A nanobody against an OmdA domain containing protein

The target is an OmdA domain containing protein from Actinomycetes.

Target sequence: MLSGVEVLVADRAGWRGWLAQHHATEPAAWVILTKKGGTVTALSYEDAVLEALCFGWIDGQGRGRDAETTFIRFTPRGPKSKWSMSNVRRVALLEDEGLMTDAGRAVIEAAQADGRWDAAIAAD

Starting nanobody, numbered sequentially along the chain: QVQLVESGGGLVQAGDSLRLSCAASGRTSSINQMAWFRQAPGKEREFVAAITRIGGSTYYADSVRGRFTISKDNAKNTVNLRMNSLKSEDTAIYYCAASKIVIVGPLIKDRFYDYWGQGTQVTVSS

All structures and binding effects described here are computed by a model rather than measured.

The first variant makes the swap I101->N in the binder's CDR3 loop, where isoleucine rests against target residues E6, L8 and I32. It is predicted to bind worse than the starting design, which remains the running best. The model cannot place it reliably, but a polar amide probably suits the nonpolar L8 and I32 poorly.

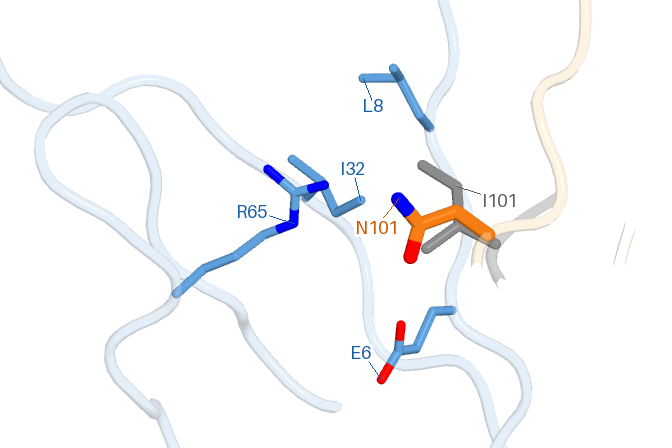
I101->N near target E6, L8, I32 and R65, with the old side chain in gray, the new one in orange and target residues in blue. Throughout, dashed lines are the polar contacts of just the one model drawn; the discussion ignores those that don't recur across predictions.

I101->V keeps a nonpolar side chain at the position touching target E6, L8 and I32, but shortens it by one carbon. The predicted effect is negative. No dependable structure emerges, though the result suggests that reach matters here as well as hydrophobicity.

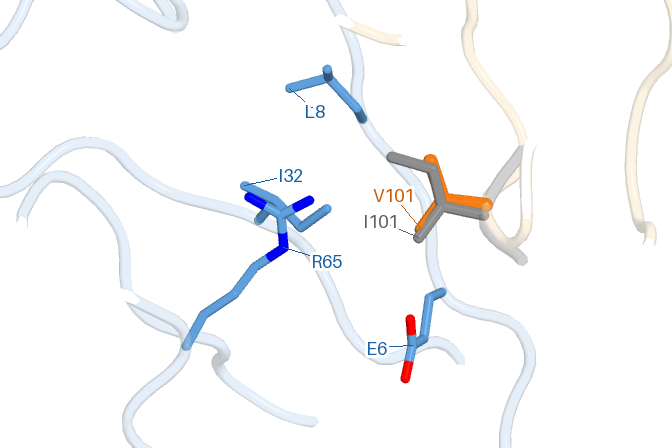
I101->V with target E6, L8, I32 and R65.

Farther along CDR3, F112->I replaces a ring that lies against target L8 and V40. This variant is less likely to bind than the running best, by the model. Its contacts are uncertain; a smaller, branched side chain may cover that nonpolar patch less fully.

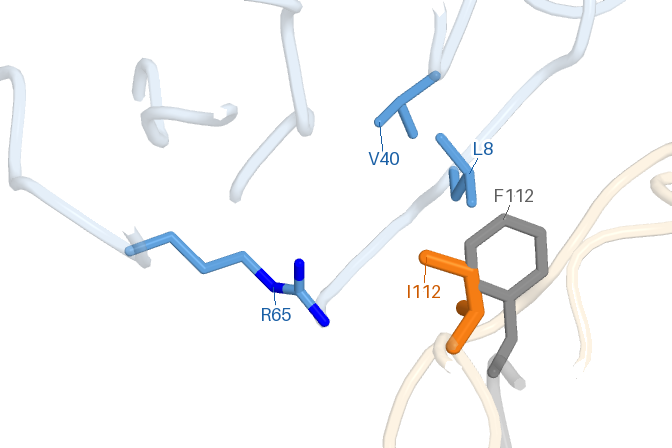
F112->I with target L8, V40 and R65.

V102->Y changes a CDR3 valine that touches target V5 and forms backbone hydrogen bonds with target E6 and L8. The swap is predicted to destabilize the complex, and no reliable arrangement is found. Backbone pairing restricts where a side chain can point, so a bulky, rigid ring may be hard to accommodate.

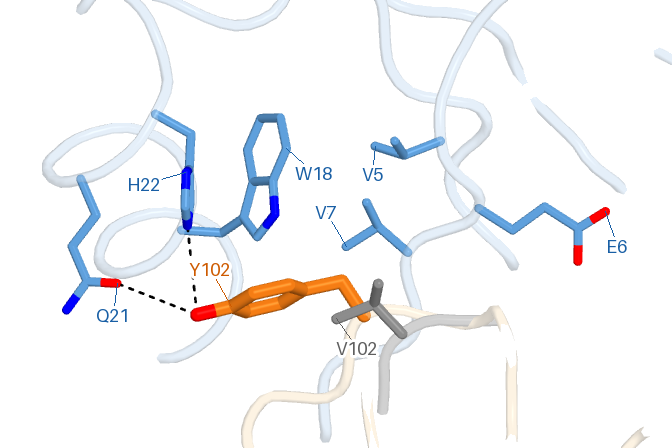
V102->Y among target V5, E6, V7, W18, Q21 and H22.

P106->R removes a CDR3 proline that sits against target A10. The change is predicted to be deleterious. Without a trustworthy structure, the cause could be either the loss of proline's restraint on the loop or the arrival of a long, charged side chain.

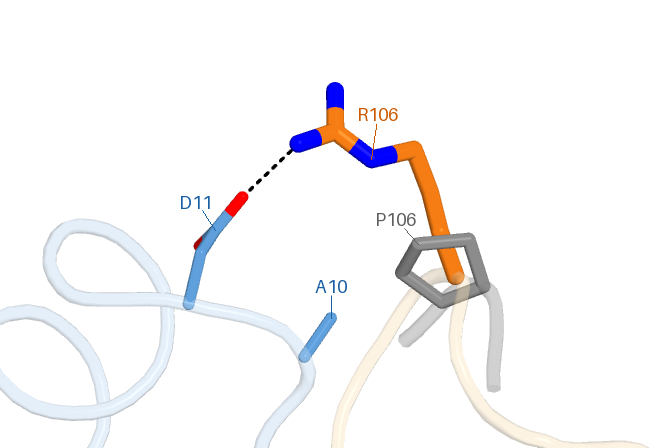
P106->R beside target A10 and D11.

F112->Y adds a hydroxyl to the binder ring that contacts target L8 and V40. The variant is predicted to bind worse than the running best, and its placement is unresolved. An aromatic ring alone seems insufficient, perhaps because the hydroxyl is costly to bury against nonpolar neighbors.

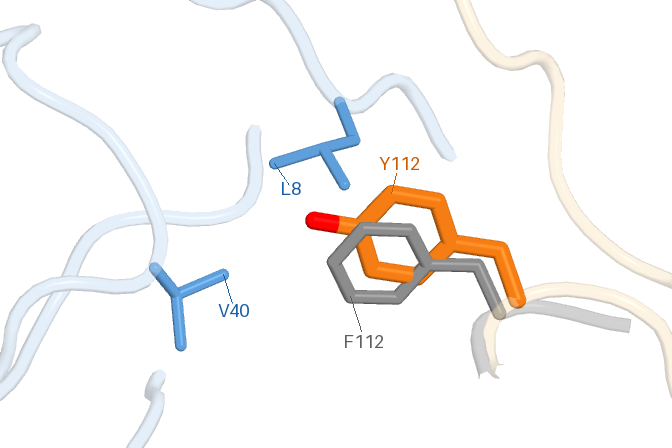
F112->Y with target L8 and V40.

R111->L exchanges the CDR3 arginine that forms a salt bridge with target E68. Its predicted effect is negative. The model settles on no clear complex, but leucine cannot pair with a carboxylate, which is a plausible explanation.

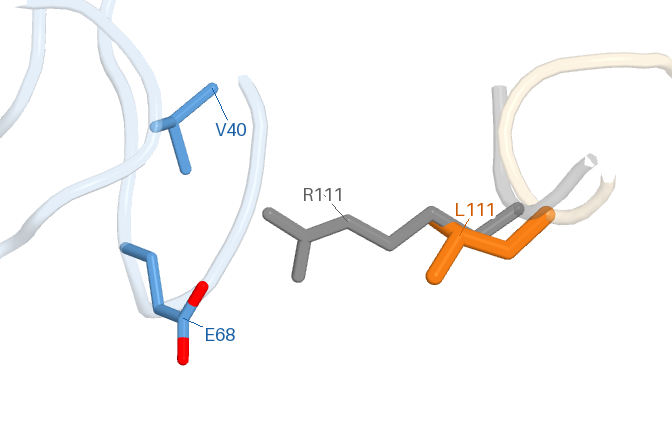
R111->L with target V40 and E68.

In CDR2, I54->K puts a positive charge where isoleucine only grazes target E26. The swap is predicted to destabilize the complex. There is no reliable geometry to interpret, but a nearby acid evidently does not guarantee a gain from lysine.

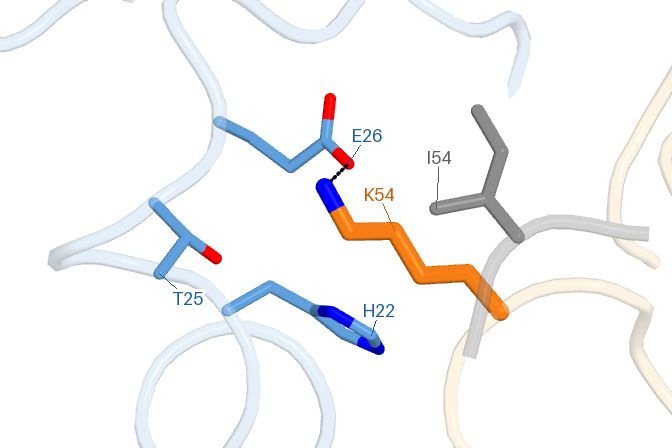
I54->K near target H22, T25 and E26.

I101->R brings a charge to the CDR3 position that meets target E6, L8 and I32. By the model, this variant is less likely to bind, and its contacts cannot be assigned. Together with asparagine and valine, arginine suggests that the site favors a nonpolar group of isoleucine's size, despite the acidic E6.

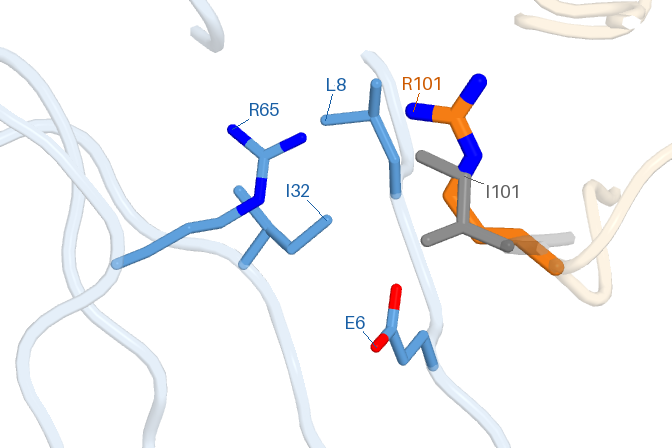
I101->R with target E6, L8, I32 and R65.

V104->I enlarges a CDR3 residue that pairs with the backbone of target L8 and leans on target V9. The swap is predicted to be neutral, so the starting design stays the running best. Isoleucine keeps both contacts and also reaches target W18. There appears to be room for the extra carbon, but little reward for it.

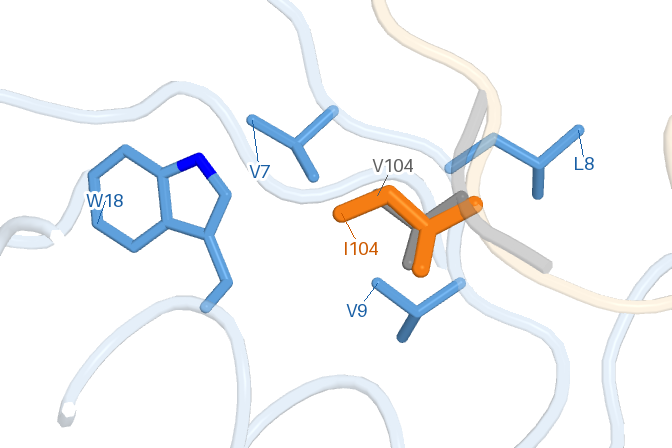
V104->I with target V7, L8, V9 and W18.

S57->N alters a CDR2 serine that hydrogen bonds to target Q21. This variant is predicted to bind better and becomes the running best. Asparagine bonds to the same helix residue, so the contacts alone do not explain the gain. Its longer side chain may meet the glutamine at a better distance or angle.

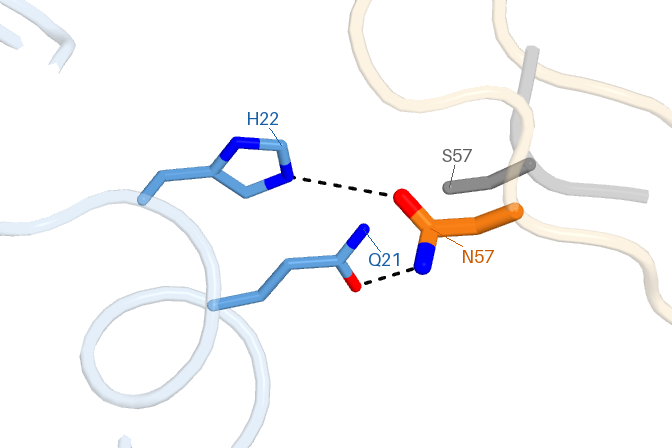
S57->N beside target Q21 and H22.

With N57 carried forward, I54->R replaces a binder isoleucine that now rests against target E26. The change is predicted to be deleterious and leaves no convincing bound structure. As with lysine, a flexible, charged side chain may not repay the loss of a compact, nonpolar one in this setting.

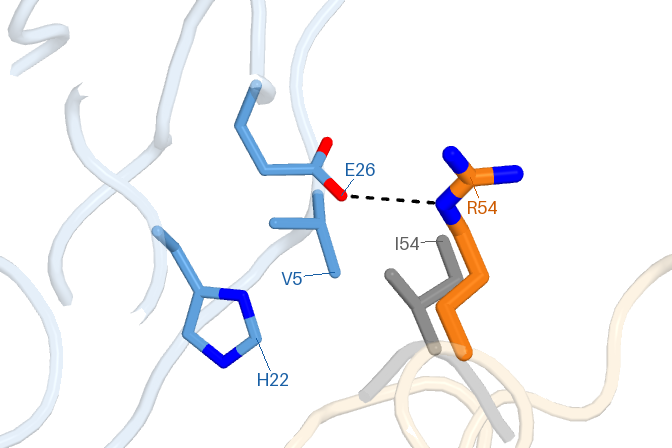
I54->R with target V5, H22 and E26.

I108->W changes a CDR3 residue that has no consistent contact with the target. It is predicted to stabilize the complex and joins N57 in the running best. Tryptophan makes no lasting contact either. Elsewhere, however, binder V104 gains a backbone hydrogen bond with target A10, and binder R111 recovers the salt bridge to target E68 seen in the starting design. The benefit may therefore be indirect, arising from the shape of the loop.

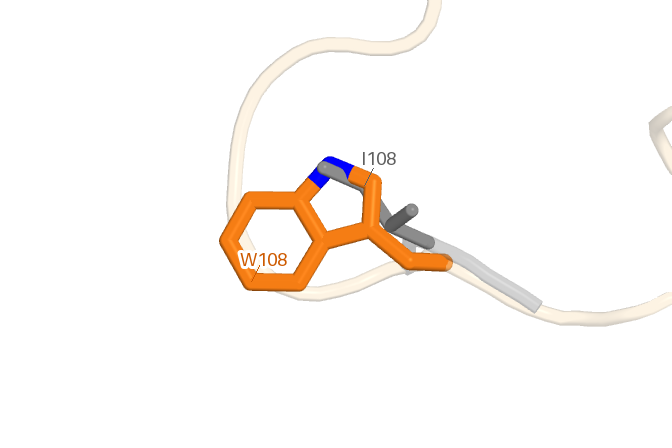
I108->W, with no target residue close enough to be drawn.

I54->R is next made in the design carrying N57 and W108, where isoleucine still lies against target E26. The variant is predicted to bind far worse, and the running best is unchanged. Arginine does form a salt bridge with E26, so the new contact does not account for the large loss. An exposed ion pair may be worth little once both partners give up water.

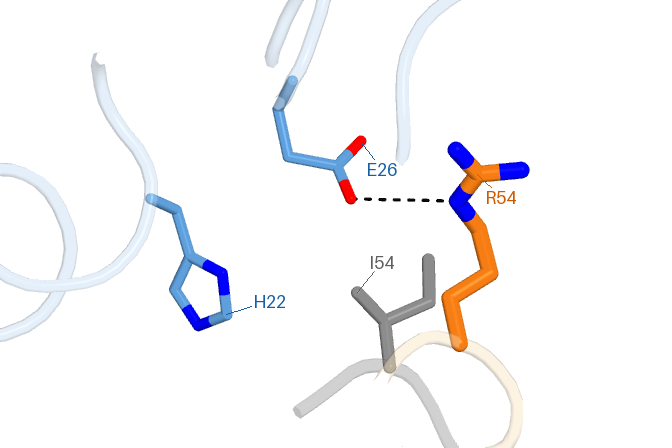
I54->R with target H22 and E26.

The same running best receives I54->R/K100->R/V102->E/F112->W. Beforehand, binder I54 contacts target E26, and K100 in CDR3 just brushes target E6. Binder V102 pairs with the backbone of target E6 and L8 and touches V7, while binder F112 covers target L8 and V40. The combination is predicted to bind far better and becomes the running best.

Binder R54 now lies against target V5 and E26 as well as forming the salt bridge, and R100 still only skims target E6. Binder E102 keeps the backbone pairing and adds a hydrogen bond to target W18, while W112 covers the same patch as the phenylalanine did. Binder I101 gains contact with target V7, and P106 loses its contact with target A10. Glutamate may bend toward a polar partner where tyrosine could not fit, and tryptophan may offer a broad face without a hydroxyl. No single swap can take the credit, however. I54->R is predicted to be deleterious on its own, so it either depends on its companions or is outweighed by them.

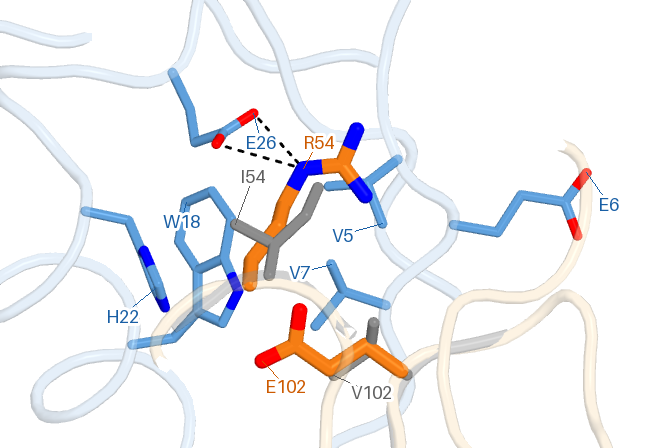
V102->E and I54->R with target V5, E6, V7, W18, H22 and E26.

The best design overall carries I54->R/S57->N/K100->R/V102->E/I108->W/F112->W. It is predicted to bind far better than the starting nanobody, and its interface is modelled with confidence.

Final sequence: QVQLVESGGGLVQAGDSLRLSCAASGRTSSINQMAWFRQAPGKEREFVAAITRRGGNTYYADSVRGRFTISKDNAKNTVNLRMNSLKSEDTAIYYCAASRIEIVGPLWKDRWYDYWGQGTQVTVSS

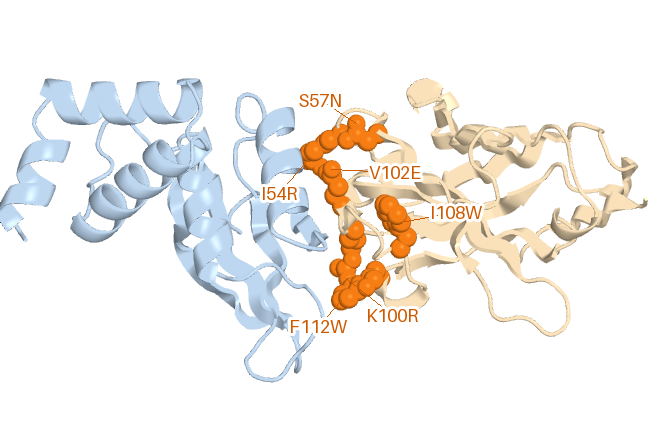
The whole final complex, with the target in pale blue, the binder in pale orange and side chains that differ from the start as orange spheres.

The predictions favor a CDR3 that runs alongside the target strand from V5 to V9, with binder positions 102 and 104 pairing with the backbone of target E6, L8 and the adjoining A10. Around target L8 they favor a nonpolar cluster of binder I101, I103, L107 and phenylalanine or tryptophan at 112, while valine and isoleucine serve about equally at 104. Polar contacts complete the site: binder R111 with target E68, N57 with target Q21 and, within the combined swaps, E102 with target W18. Tryptophan at binder position 108 is favored even without a steady contact.

On the binder, the predictions argue against a shorter, polar or charged residue at 101, tyrosine at 102, isoleucine or tyrosine at 112, arginine at 106 and leucine at 111. They also disfavor a positive charge introduced alone at 54, where arginine appears in a better design only alongside R100, E102 and W112.